Nanobody design against the odorant binding protein OBPu1

Target, OBPu1 from Rhynchophorus ferrugineus: MNNLVVLLLYIGYFVVQADLTPQQREELFKVQVECMEETGATDDMIMSAFAGNFSDDPIFKEHLVCIGRKSGVIDDEGKYHKDLMKQGLMTFINDEDTIDQMLEKCYIEQDSIQELAYRMTKCLYNEHFGL

Starting nanobody, numbered sequentially along its chain: QVQLQESGGGLVQPGGSLRLSCAASGSTNVMILMGWYRQTPGNQRELVATITGNGRTRYADSLKGRFTISRENAENTVYLQMNSLKPEDTAIYYCKYEEVDLRFVVSDYWGQGTQVTVSS

Backbone model:
Amino acid sequence: MNNLVVLLLYIGYFVVQADLTPQQREELFKVQVECMEETGATDDMIMSAFAGNFSDDPIFKEHLVCIGRKSGVIDDEGKYHKDLMKQGLMTFINDEDTIDQMLEKCYIEQDSIQELAYRMTKCLYNEHFGL
Amino acid sequence: QVQLQESGGGLVQPGGSLRLSCAASGSTNVMILMGWYRQTPGNQRELVATITGNGRTRYADSLKGRFTISRENAENTVYLQMNSLKPEDTAIYYCKYEEVDLRFVVSDYWGQGTQVTVSS
Repeated sequence: MNNLVVLLLYIGYFVVQADLTPQQREELFKVQVECMEETGATDDMIMSAFAGNFSDDPIFKEHLVCIGRKSGVIDDEGKYHKDLMKQGLMTFINDEDTIDQMLEKCYIEQDSIQELAYRMTKCLYNEHFGL
Repeated sequence: QVQLQESGGGLVQPGGSLRLSCAASGSTNVMILMGWYRQTPGNQRELVATITGNGRTRYADSLKGRFTISRENAENTVYLQMNSLKPEDTAIYYCKYEEVDLRFVVSDYWGQGTQVTVSS
């Protein structure tokens, strides 16, 4: 359960969901701060991402990976667990077919987990606001 | 305490044009989405157009090509250019503004609404 909530931070879109509980917001903020401390991601990087401007600085890409690991969606081998990603997306999009289409479009293998995390996060953000 | 100032509504003949504006003031957080919704009596408020903080736009399918949303640089002001207006465009148009702070608190703000009337 806590991992599911942390996963939702990973998907950039999560920050626009108005129906989060205060407890869920607190858990996300703790993971956010913890990862900012681990990676060096700045407030400006995070706030820009909320507005849809995703920095291509390697620090921000590592931040996305950090959040993915804390949620359990990225394992120690740097592999995504697609089932956990779908579970997290179901919280905001109660339509499995739409989620499958979004993941099919946005989950494209890359040379590194950092690049995959970065590109997928941008894609998912744009697909959600495109709806 | 964000304040939304809407303007540009009014009465226009079919085929005419109007430009709505909405200015958000008092925000210290990040704007993530602004846009326009409209409502006719007895119906739910429906999407017209939105623009994100990074400039991506979205339109209701039925309005594509006639309406254009744009944003003024450096200010939280959005415009809706409405061309080739039809009687079915008659509605109250509401500005929507969404912002987020670093603690993931999302706040939605709505304008008071501006009446657009298209009649022969």

All structures and effects on binding described here are computer predictions, not measurements.

1. The starting nanobody is the first parent and has no reliably modelled placement on the target. What does R58Q/D101W, in CDR2 and CDR3, do? Prediction: The pair is deleterious. Removing both charges and adding a large aromatic ring leaves the placement uncertain, so contacts offer no explanation.

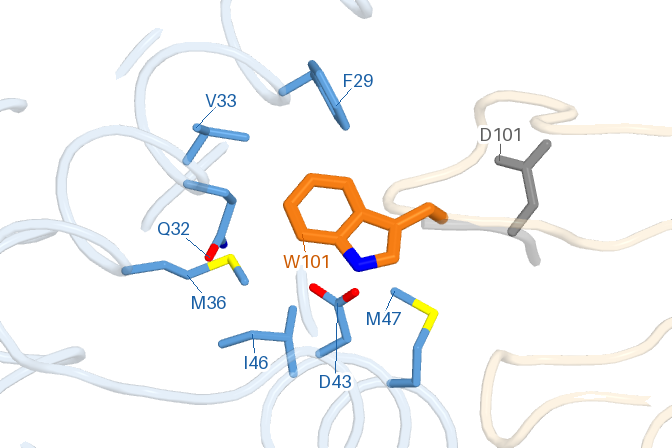
D101W near target F29, M36, D43 and M47, with the old side chain gray, the new one orange and target residues blue. These views use one predicted model apiece and draw its polar contacts as dashes; the text follows the consensus of the predictions, so the two can differ.

2. With no established contacts in the parent, how does L33W/R58T/V100A/F104K, spanning all three CDRs, fare? Prediction: This mutant is also expected to be damaging. It finds no dependable placement, and no single edit can be blamed.

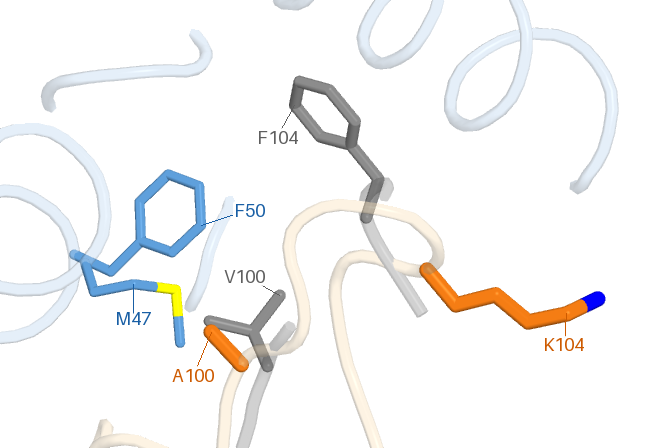
F104K and V100A near target M47 and F50, with the parent laid onto the mutant's pose.

3. Again without known contacts, what follows from I32V/F104Y, which shortens a CDR1 side chain and adds a hydroxyl in CDR3? Prediction: The pair is beneficial and becomes the parent. A defined pose emerges, with binder V32 against target G12 and V16. Binder Y104 nestles among target L8, V15, R25, L28, F29 and F50 and hydrogen-bonds to Q32. Tyrosine plausibly suits a greasy patch with a polar edge, although either edit could be responsible.

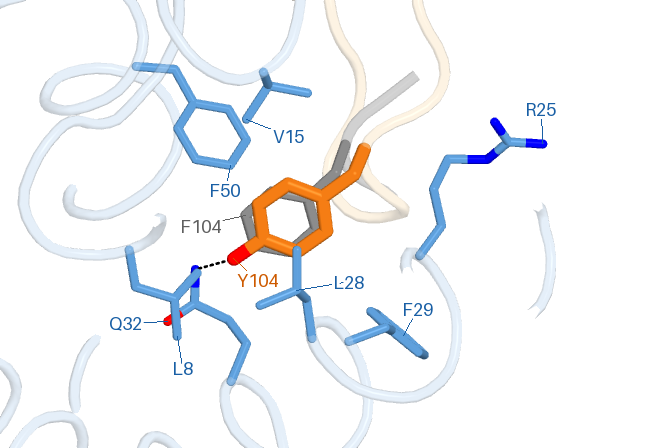
F104Y among target L8, V15, R25, L28, F29, Q32 and F50.

4. Besides Y104's contacts, CDR3 residue E98 grazes target V16, V100 meets target V15 and F50, and V106 meets target V15 and V16. What is the effect of E98F/V100I/Y104M/V106I? Prediction: The combination is deleterious, and the pose becomes uncertain. Losing the tyrosine's ring and hydrogen bond is a plausible cause, but the three enlarged side chains may also crowd the interface.

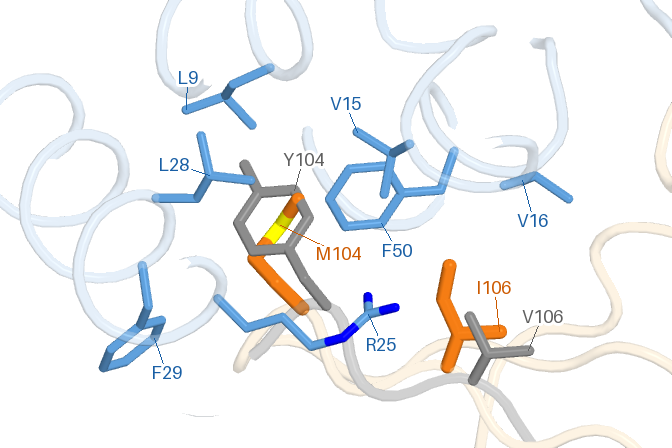
Y104M and V106I near target V15, V16, F29 and F50.

5. In CDR1, V30 rests against target M47, F50 and A51. Does V30T matter? Prediction: The edit is neutral and is not kept. Threonine, similar in shape to valine, preserves those contacts and hydrogen-bonds to the target's M47 backbone. That bond may merely repay the cost of taking a hydroxyl out of water.

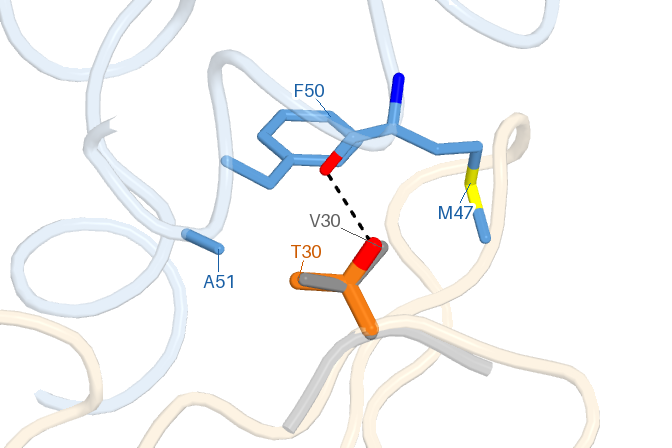
V30T beside target M47, F50 and A51.

6. CDR3 residue D101 only brushes target F50. What happens with D101V? Prediction: This edit is strongly damaging, leaving no reliable pose. So faint a contact cannot explain the result; aspartate may instead support the loop's shape.

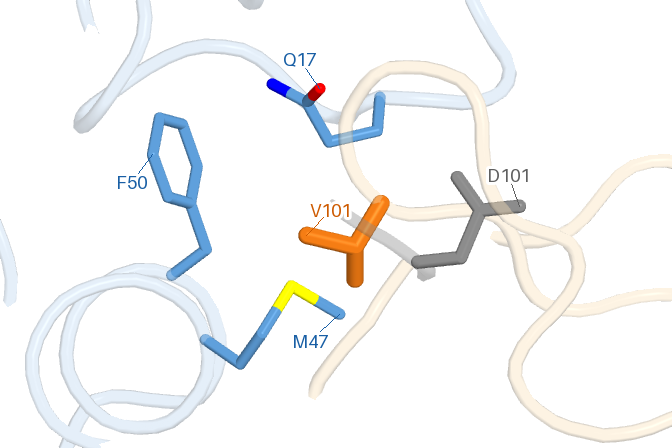
D101V with target Q17, M47 and F50.

7. In CDR2, T52 touches target F129, while R58 has no lasting partner. In CDR3, L102 lies against target D43, I46 and M47, while D108 makes no consistent contact. How does T52I/R58K/L102R/D108E compare? Prediction: The set is highly advantageous and becomes the parent. In a shifted pose, binder I52 meets target Y125 and F129, binder K58 reaches F129, and binder R102 forms a salt bridge with target D43. Binder E108 stays unengaged. Binder V32 trades target G12 and V16 for F50, and binder N54 hydrogen-bonds to the target's G52 backbone. Added hydrophobic contact and charge pairing may both help, but neither is tested alone.

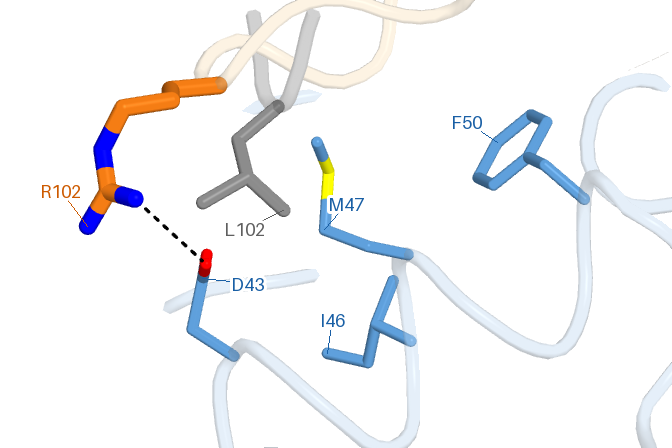
L102R beside target D43, I46, M47 and F50.

8. CDR2 residue T57 skims target F129, and CDR3 residue R103 leans on target F29 and forms a salt bridge with E26. What does T57L/R103Q do? Prediction: The pair is tolerated, without gain, so the parent stays. Binder Q103 retains target F29 but loses the bridge. Binder L57 grazes target L131, which binder R56 now contacts too. Either the bridge is dispensable here or the CDR2 changes compensate.

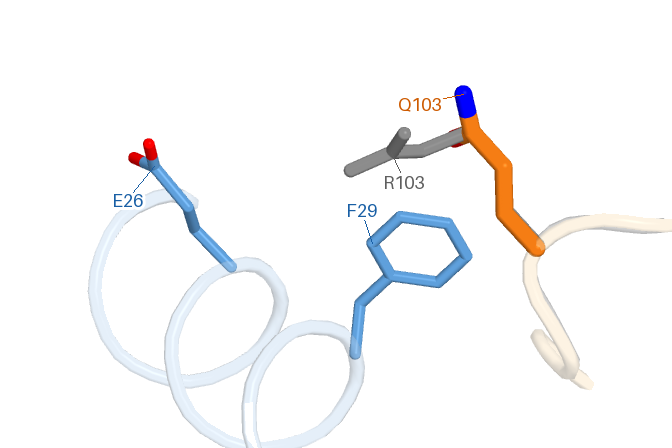
R103Q with target E26 and F29.

9. Binder I52 contacts target Y125 and F129, binder R102 and R103 pair with target D43 and E26, and binder V106 touches target V16 and F50. What comes of I52F/R102L/R103G/V106I? Prediction: The mutant is severely deleterious and cannot be placed with confidence. Both bridging arginines are gone, glycine may loosen CDR3, and the bulkier residues may fit poorly. These possible causes cannot be separated.

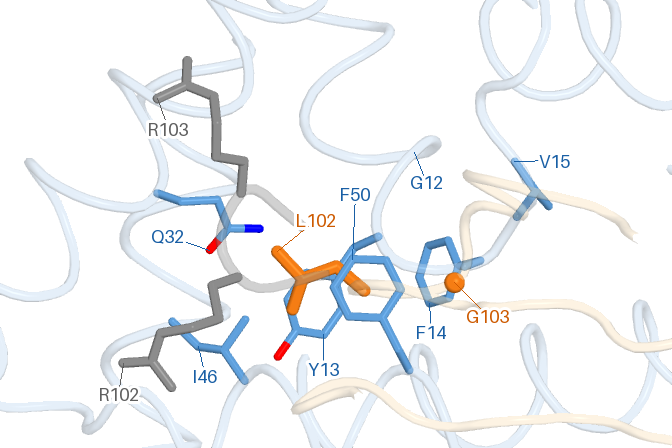
R102L and R103G near target V15, Q32, I46 and F50, with the mutant laid onto the parent's pose.

10. CDR3 residue E98 makes only glancing contact with target V16. How does E98L fare? Prediction: The edit is beneficial and joins the parent. The pose shifts, bringing binder L98 against target F129. Binder I52 and R56 gain target L131, and binder V106 gains target V15. Leucine probably suits this nonpolar surface better than a carboxylate, which is costly to bury.

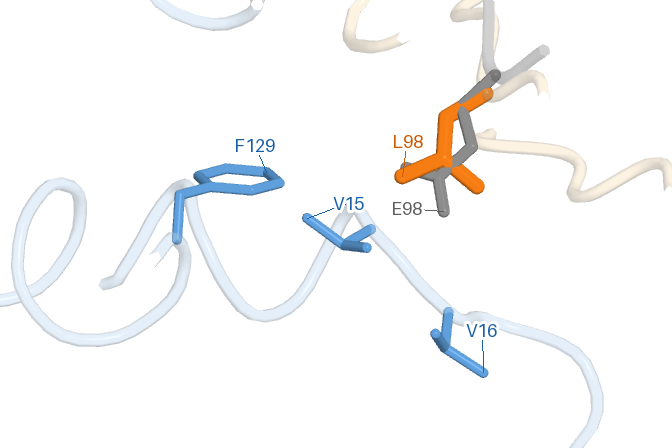
E98L with target V15, V16 and F129.

11. In CDR3, R102 now only brushes target F29, while V106 sits against target F14, V15 and F50. What is expected of R102I/V106W? Prediction: Together they are very damaging. Binder I102 grazes target F29 and M47, and binder W106 keeps F50 but exchanges F14 and V15 for Q17. Binder Y104 loses target M36, and binder K58 loses its hydrogen bond to the target's G130 backbone. Tryptophan may be too large here, though removing the arginine could also contribute.

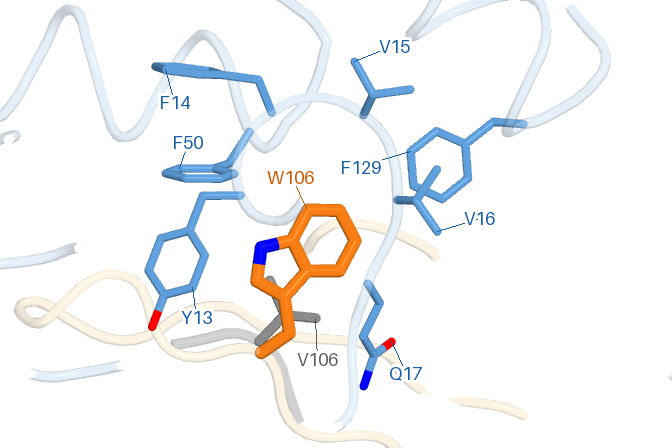
V106W near target F14, V15, Q17 and F50.

12. Binder R103 still pairs with target E26 and rests on F29. Does R103K, which keeps the charge, change anything? Prediction: The edit is deleterious. Lysine retains target F29 but not the salt bridge, while binder V32 loses target F50 and binder V106 loses target V15. Arginine's longer reach may help seat this parent. However, mutant 8 tolerates losing the bridge in an earlier parent, so that loss is an incomplete explanation.

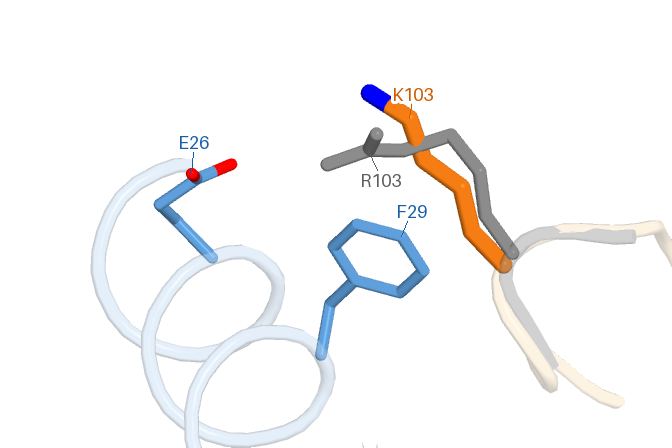
R103K with target E26 and F29.

13. CDR2 residue R56 hydrogen-bonds to target N126 and the backbone of L131, against which it also lies. Binder L98 contacts target F129. What does R56P/L98P do? Prediction: A strongly deleterious effect results, with no dependable pose. Proline cannot donate arginine's hydrogen bonds, and it restricts the backbone, so either edit could disrupt the fit.

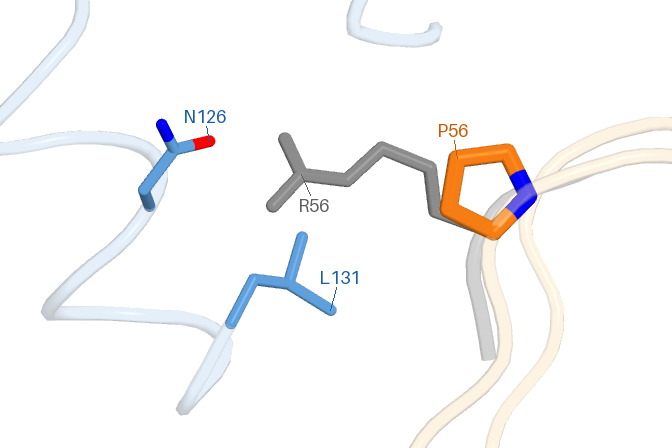
R56P near target N126 and L131, with the mutant laid onto the parent's pose.

14. CDR1 residue L33 touches target F129, binder D101 skims target M47, and binder R103 engages target E26 and F29. Binder Y104 lies among target F29, Q32, M36, I46, M47 and F50, hydrogen-bonding to D43. How does L33I/D101R/R103Y/Y104V fare? Prediction: The set is highly damaging. In a shifted pose, binder Y103 takes over much of Y104's site, including the bond to target D43. Binder V104 moves to target R25 and L28, binder I33 moves to target M47, and binder R101 has no stable partner. Refilling the tyrosine site apparently cannot offset the wider rearrangement.

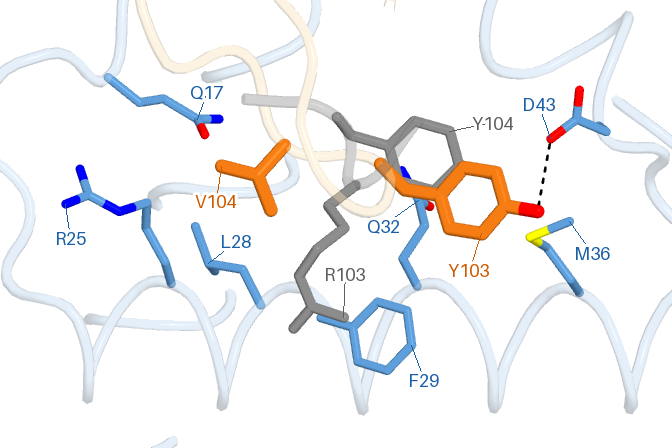
Y104V and R103Y near target R25, L28, F29, Q32, M36 and D43.

15. CDR2 residue G53 lightly touches target A51. What does G53A do? Prediction: The edit is neutral and is not adopted. The added methyl settles against target A51, but binder V32 loses target F50 and binder K58 loses its bond to the target's G130 backbone. Gains and losses may cancel.

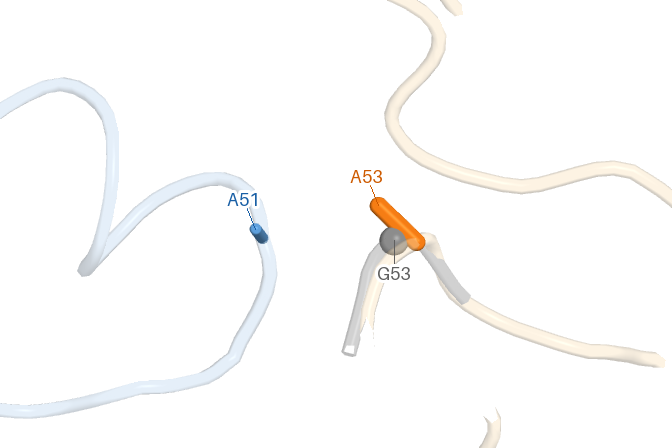
G53A beside target A51.

The best design overall is mutant 10, carrying I32V/T52I/R58K/E98L/L102R/F104Y/D108E. It is predicted to be far better than the start, with moderate confidence in its interface.

Final sequence: QVQLQESGGGLVQPGGSLRLSCAASGSTNVMVLMGWYRQTPGNQRELVATIIGNGRTKYADSLKGRFTISRENAENTVYLQMNSLKPEDTAIYYCKYLEVDRRYVVSEYWGQGTQVTVSS

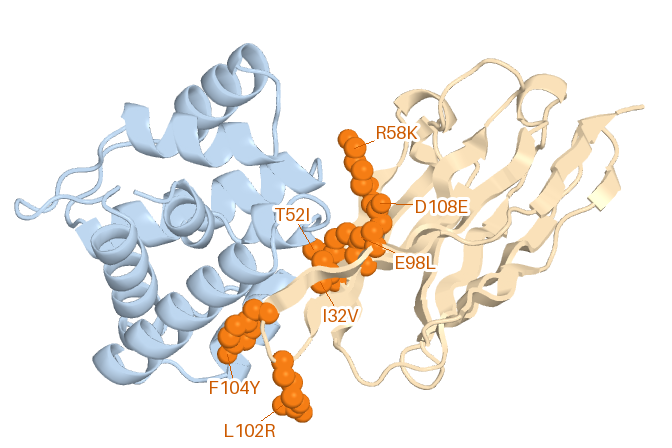
The final complex, with the target pale blue, the binder pale orange and side chains that differ from the start as orange spheres.

The predictions favor a binder that covers two largely hydrophobic areas. At the first, around target F29, M36, I46, M47 and F50, binder Y104 supplies a ring and a hydrogen bond to target D43. Compact valines at binder positions 30, 32, 100 and 106 extend the coverage, with V106 reaching target F14 and V15. At the second, target F129 and L131 suit aliphatic side chains: binder V32, L33, I52 and L98.

Around these areas, the models favor polar partners: binder R103 for target E26, N54 for the target's A51 and G52 backbone, R56 for target N126 and L131, and K58 for target G130. They disfavor the single edits D101V and R103K, and prefer leucine to glutamate at binder position 98. More tentatively, since the evidence comes from combined edits, they argue against replacing binder Y104 or R102, enlarging V106, or putting proline at binder positions 56 and 98.